# Reading a minibinder's interface, one replacement at a time

The surface we looked at ran along one helix of a DUF1917 domain-containing protein from Chloroflexota and spread onto nearby loops and strands. The helix offered hydrophobic side chains interspersed with polar ones, and the strands carried several charges. Across this surface lay a helical minibinder of 66 residues.

The target's sequence: MSDDHKPQPPNLDLIQMVQNARMLHDNDAIPSKVSSVYWIECKRQGDDPAPTARSGEFRVTTRVQDVDALWARIKAATESGELGYKAKVSTRPAADKQHPDARLICIRTYDADDSADLARIEAKLRDLGIDGELPYIRDSK

The starting binder's sequence: SIEKLRKLQKKLIKKMKKYLEKHEDYGLDDVDDHKEFLDHVEKNLEDEESVEYNAPFFAVIYKYLN

None of these binders was made or tested; both their structures and their binding were predicted.

At the outset, the binder's first helix lay against the target's N11, L14, I15 and V18. Its second reached the target's Q19, R22, Y38 and K86, while its third covered target residues including A21, H25 and S36. Each design made one replacement in the best binder so far, which I'll call the incumbent.

## 1. D33Q

The binder's D33, on the second helix, formed a salt bridge with the target's K86. If I had to sum up the prediction for D33Q in a word, it'd be worse, so the starting binder stayed.

The variant could not be placed reliably on the target, leaving no new contacts to read. Glutamine is polar but uncharged, which suggested that the negative charge mattered beside that lysine.

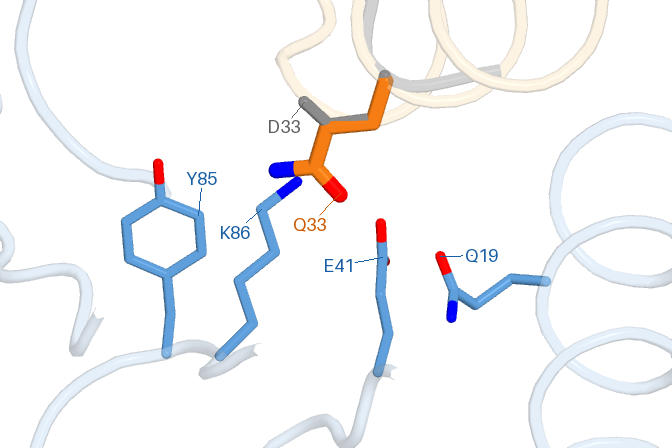
D33Q laid onto the incumbent's pose, with the old side chain in gray, the new one in orange, and the target's Q19, E41, Y85 and K86 in blue. Throughout, dashed lines are the polar contacts of just the one model drawn; a bond that most other predictions lack is treated as absent in the text.

## 2. F57I

On the third helix, the binder's F57 rested against the target's A21, R22 and H25. The computed verdict on F57I was a large gain, and it became the incumbent.

Isoleucine touched the same residues, so I inferred a better fit for its compact, β-branched shape against the target helix. Elsewhere, the binder's D30 gained a hydrogen bond to the target's Q19, and the binder's E36 a salt bridge to the target's K88.

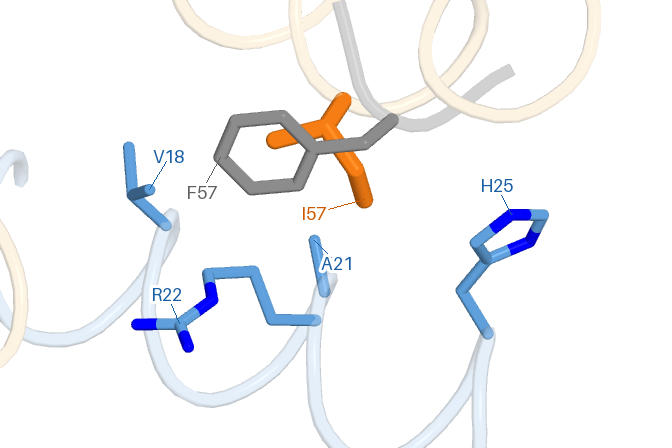
F57I beside the target's V18, A21, R22 and H25.

## 3. F37M

The binder's F37, on the second helix, lay against the target's R22. Built from the incumbent, the F37M variant was predicted to be the weaker binder and was set aside.

Methionine still reached that arginine, but the binder's I57 lost touch with the target's A21 and H25. A flexible chain may have supported this region less well than a flat ring.

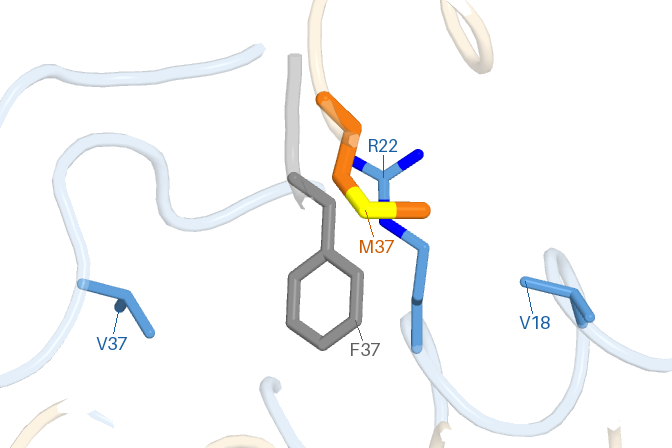
F37M with the target's V18, R22 and V37.

## 4. H34R

The binder's H34, also on the second helix, sat against the target's I15, V18 and Q19, hydrogen bonding to the backbone of I15 and Q19. Per the model, H34R probably impaired recognition of the target severely, and histidine stayed.

No trustworthy arrangement of the complex emerged. Arginine is long and charged, and presumably could not reproduce histidine's close fit against the backbone.

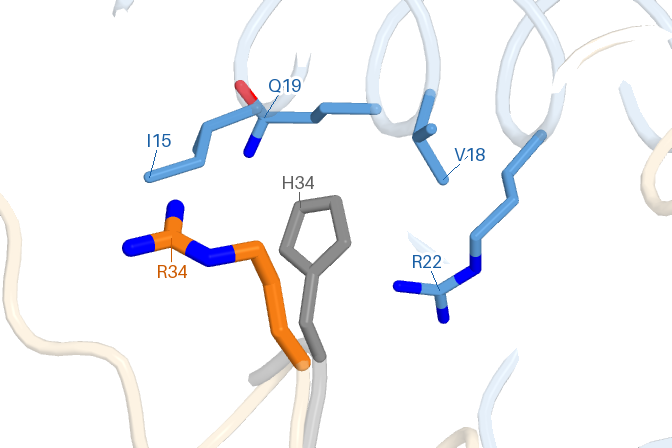
H34R laid onto the incumbent's pose, with the target's I15, V18, Q19 and R22.

## 5. Y26D

At the end of the first helix, the binder's Y26 leaned on the target's P9. Against the incumbent, the predicted binding of Y26D was weaker, and it was dropped.

Aspartate found no lasting partner, and the binder's Y19 lost its hold on the target's N11. Aromatic rings sit well on proline, and a short carboxylate was likely a poor substitute.

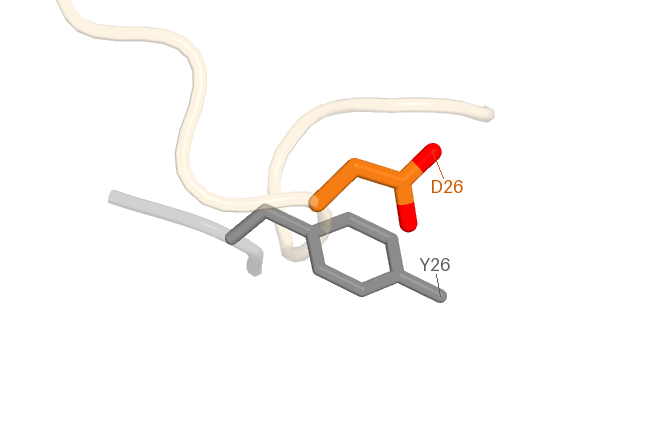
Y26D with the old binder laid onto the new pose, and no target residue near enough to draw.

## 6. I61E

The binder's I61, on the third helix, only grazed the target's V18. Versus the incumbent, the I61E variant was expected to be a far weaker binder, so isoleucine remained.

The bound position of this variant was uncertain. My reading was that a charge was costly beside a hydrophobic patch, however light the original contact. It may also have disturbed the binder's own core.

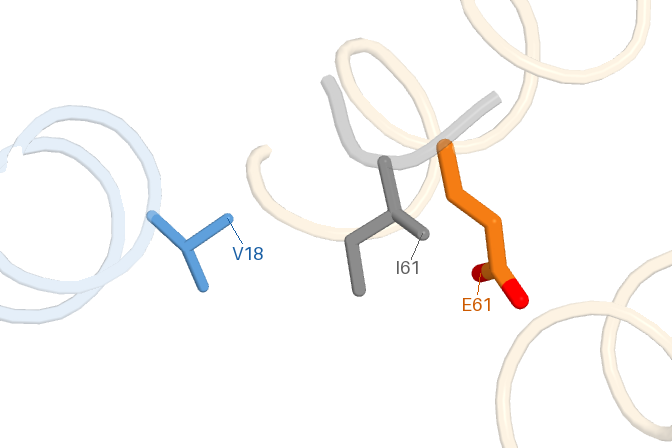
I61E laid onto the incumbent's pose, near the target's V18.

## 7. F37H

In the incumbent, the ring of the binder's F37 still met the target's R22. In a word, the prediction for F37H was neutral, and phenylalanine was kept.

Histidine stayed against that arginine and added a hydrogen bond to it, while contacts elsewhere came and went. Taken with the methionine result, this suggested that a flat ring counted for more here than hydrophobicity alone.

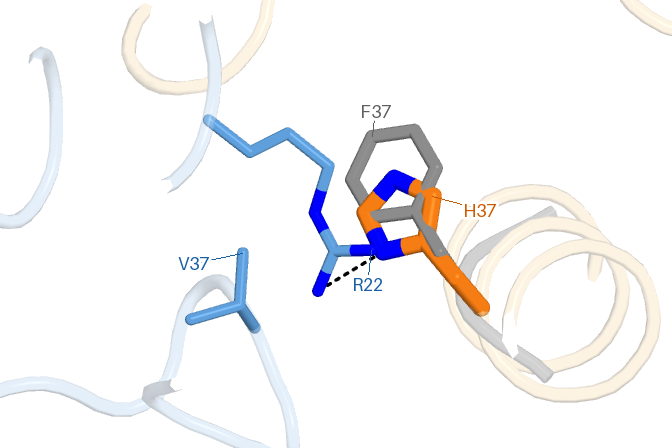
F37H with the target's R22 and V37.

## 8. P56V

The binder's P56, within the third helix, touched the target's H25. The modelled verdict on P56V was a large loss, and proline stayed.

There was no dependable complex to inspect. Proline restricts the backbone and often bends a helix, so it may have set the shape that presented its neighbours to the target.

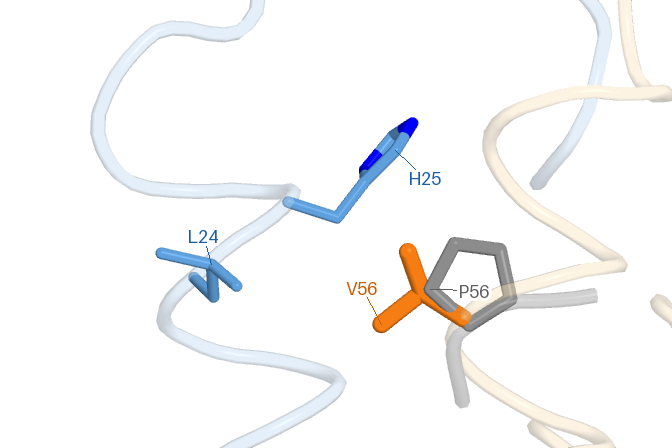
P56V beside the target's L24 and H25.

## 9. H23V

On the first helix, the binder's H23 brushed the target's loop residues P9 and N11. The H23V variant was predicted to bind neither more strongly nor more weakly than the incumbent, which kept its place.

Valine settled against the target's P10, L12 and I15, but the binder's H34 lost contact with the target's Q19. The gains and losses may have cancelled.

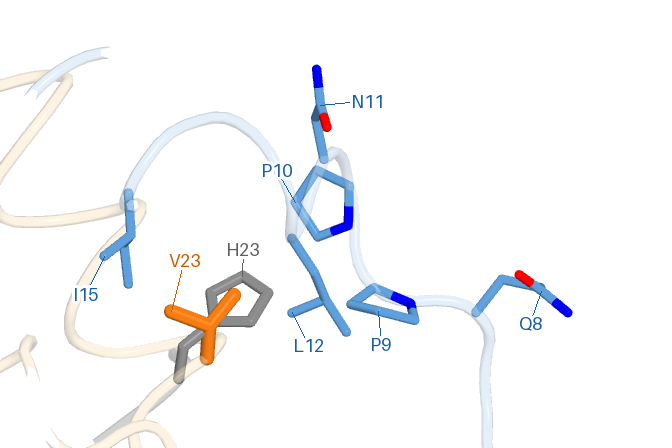
H23V among the target's P9, P10, N11, L12 and I15.

## 10. H23Y

The binder's H23 thus still made only glancing contact with the target's P9 and N11. According to the model, H23Y probably enhanced recognition of the target, and it joined F57I in the incumbent.

Tyrosine spread across the target's P10, N11, L12 and I15 and hydrogen bonded to the backbone of N11. That pairing of a broad ring with a polar group, which valine lacked, plausibly made the difference. The binder's D29 and D33 also gained salt bridges to the target's K86 and K88, respectively.

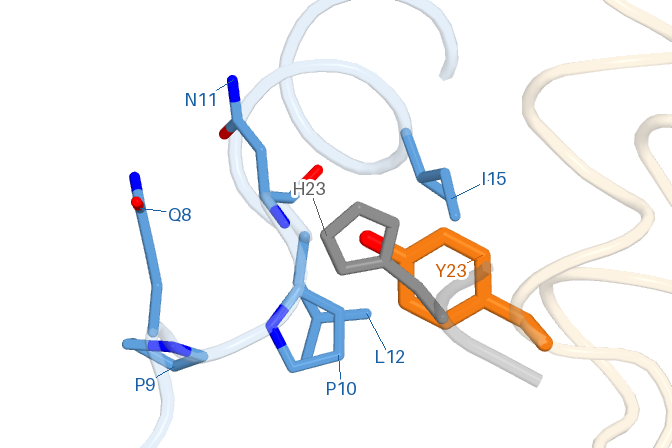
H23Y among the target's P9, P10, N11, L12 and I15.

## 11. I57L

The binder's I57 nestled against the target's A21, R22 and H25. Set against the incumbent, I57L came out weaker in predicted binding, so isoleucine stayed.

Leucine met the same residues, though the binder's N54 lost its hydrogen bond to the backbone of the target's S36. Both leucine and phenylalanine had fared worse than isoleucine, which pointed to branching near the backbone as the useful feature.

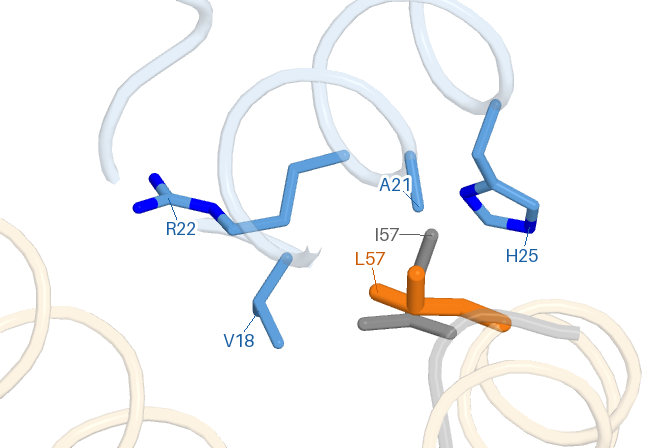
I57L beside the target's V18, A21, R22 and H25.

## 12. S50N

Early in the third helix, the binder's S50 touched the target's S36. The S50N variant was expected to bind about as well as the incumbent, and it was not carried forward.

Asparagine added a hydrogen bond to that target serine, while the binder's Y19 lost one to the target's N11 backbone. A new hydrogen bond may have been worth little if it merely replaced one to water.

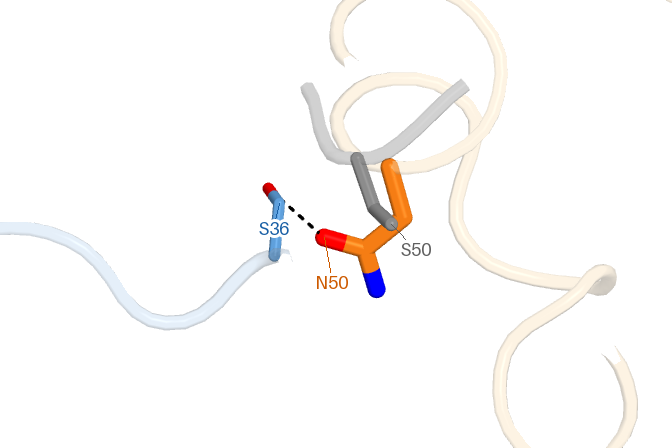
S50N next to the target's S36.

## 13. H40F

The binder's H40, on the second helix, lay on the target's V37 and Y38 and hydrogen bonded to the target's S35 backbone. If I had to sum up the prediction for H40F briefly, it'd be far better. It entered the incumbent alongside H23Y/F57I.

Phenylalanine gave up the hydrogen bond but covered the target's S36, V37, Y38 and R92. Broader nonpolar packing on these loops apparently outweighed the lost polar contact.

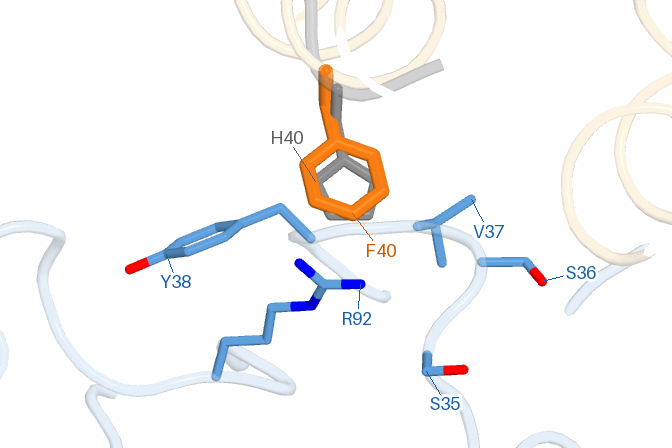
H40F with the target's S35, S36, V37, Y38 and R92.

## 14. Y53H

The binder's Y53, on the third helix, spanned the target's H25, S36 and V37. It also hydrogen bonded to the target's D26 and, through its own backbone, to H25. The computed verdict on Y53H was a heavy loss, and tyrosine stayed.

Histidine kept those hydrogen bonds but no longer reached the target's V37, and neither did the binder's F37. The larger ring seemed necessary to hold this loop.

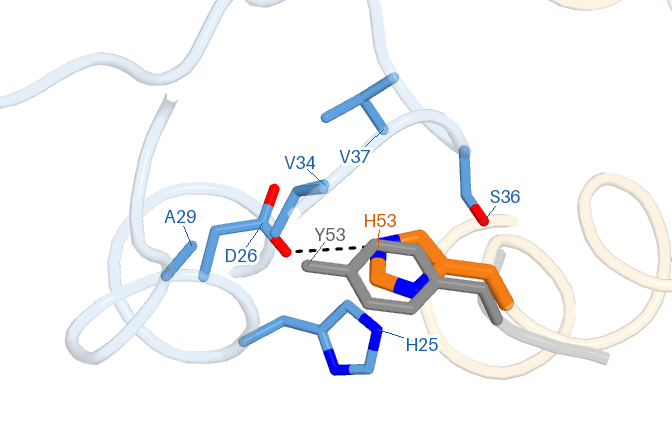
Y53H with the target's H25, D26, S36 and V37.

## 15. S50E

In this incumbent, the binder's S50 just skimmed the target's S36. The S50E variant built from it was predicted to be the weaker binder and was left behind.

Glutamate rested on the same target serine, so the contacts did not explain the result. Since asparagine had been tolerated earlier, the added charge or length was a possible cause.

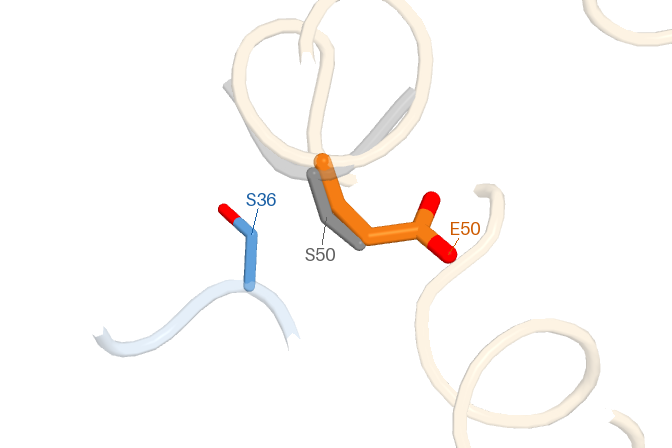
S50E next to the target's S36.

## 16. N44T

The binder's N44, late in the second helix, had no persistent partner on the target. Per the model, N44T probably left recognition intact, and the incumbent stood.

Threonine found no partner either, although the binder's S50 gained a hydrogen bond to the target's S36. This position likely lay too far out for a modest replacement to matter.

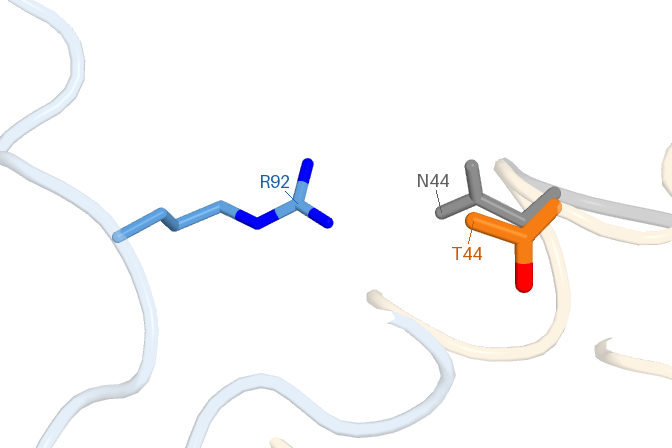
N44T with the target's R92.

## 17. F40P

The binder's F40 lay across the target's S36, V37, Y38 and R92. Compared with the incumbent, the predicted binding of F40P was far weaker, and phenylalanine remained.

Proline retained only the contact with the target's Y38. Losing the aromatic surface was a likely cause, perhaps compounded by distortion of the binder's second helix.

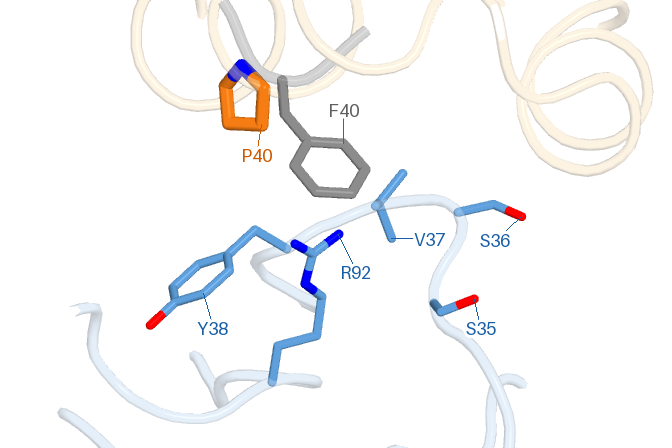
F40P with the target's S35, S36, V37, Y38 and R92.

## 18. L20V

The binder's L20, on the first helix, touched the target's I15. Versus the incumbent, the L20V variant was modelled as about an equally good binder, so leucine was kept.

Valine made no consistent target contact, but the binder's L28 picked up the target's P10 and L12. Such rearrangements may have offset the contacts lost around the target's I15.

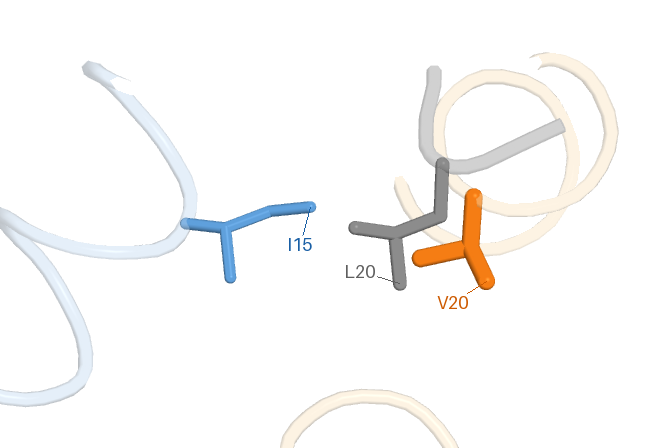
L20V near the target's I15.

## What this target wants

The best design overall was H23Y/H40F/F57I, predicted to bind far better than the starting binder.

Its sequence: SIEKLRKLQKKLIKKMKKYLEKYEDYGLDDVDDHKEFLDFVEKNLEDEESVEYNAPIFAVIYKYLN

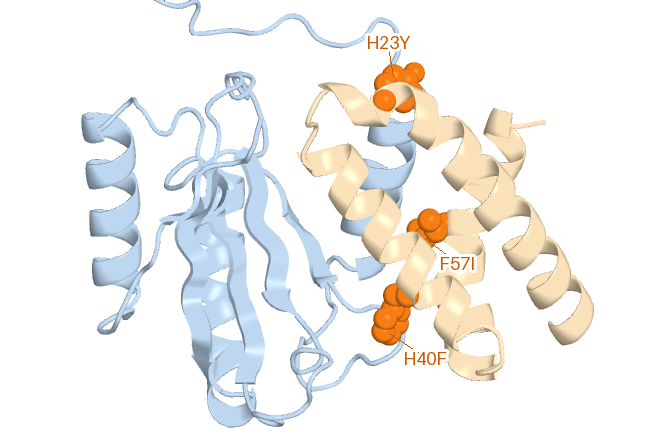
The whole final complex, with the target in pale blue, the binder in pale orange, and the H23Y/H40F/F57I side chains as orange spheres.

The predictions favored well-fitted, largely nonpolar side chains: isoleucine at binder position 57 against the target's A21, R22 and H25, phenylalanine at 40 over the loop around the target's V37, and tyrosine at 23 along the loop around the target's N11. They also favored keeping the binder's large Y53 ring, its H34 against the target backbone, its rigid P56 and its hydrophobic I61. Further support appeared to come from a flat ring at binder position 37, tyrosine at 26, and a negative charge at 33 facing the target's lysines.

The predictions argued against introducing charge at binder positions 26, 34, 50 and 61, substituting histidine at 53 or proline at 40, and treating leucine as interchangeable with isoleucine at 57. Binder positions 20, 44 and 50 tolerated the mild, uncharged replacements tried. An extra hydrogen bond alone did not ensure stronger predicted binding; what the predictions seemed to favor most was a side chain shaped to the patch beneath it.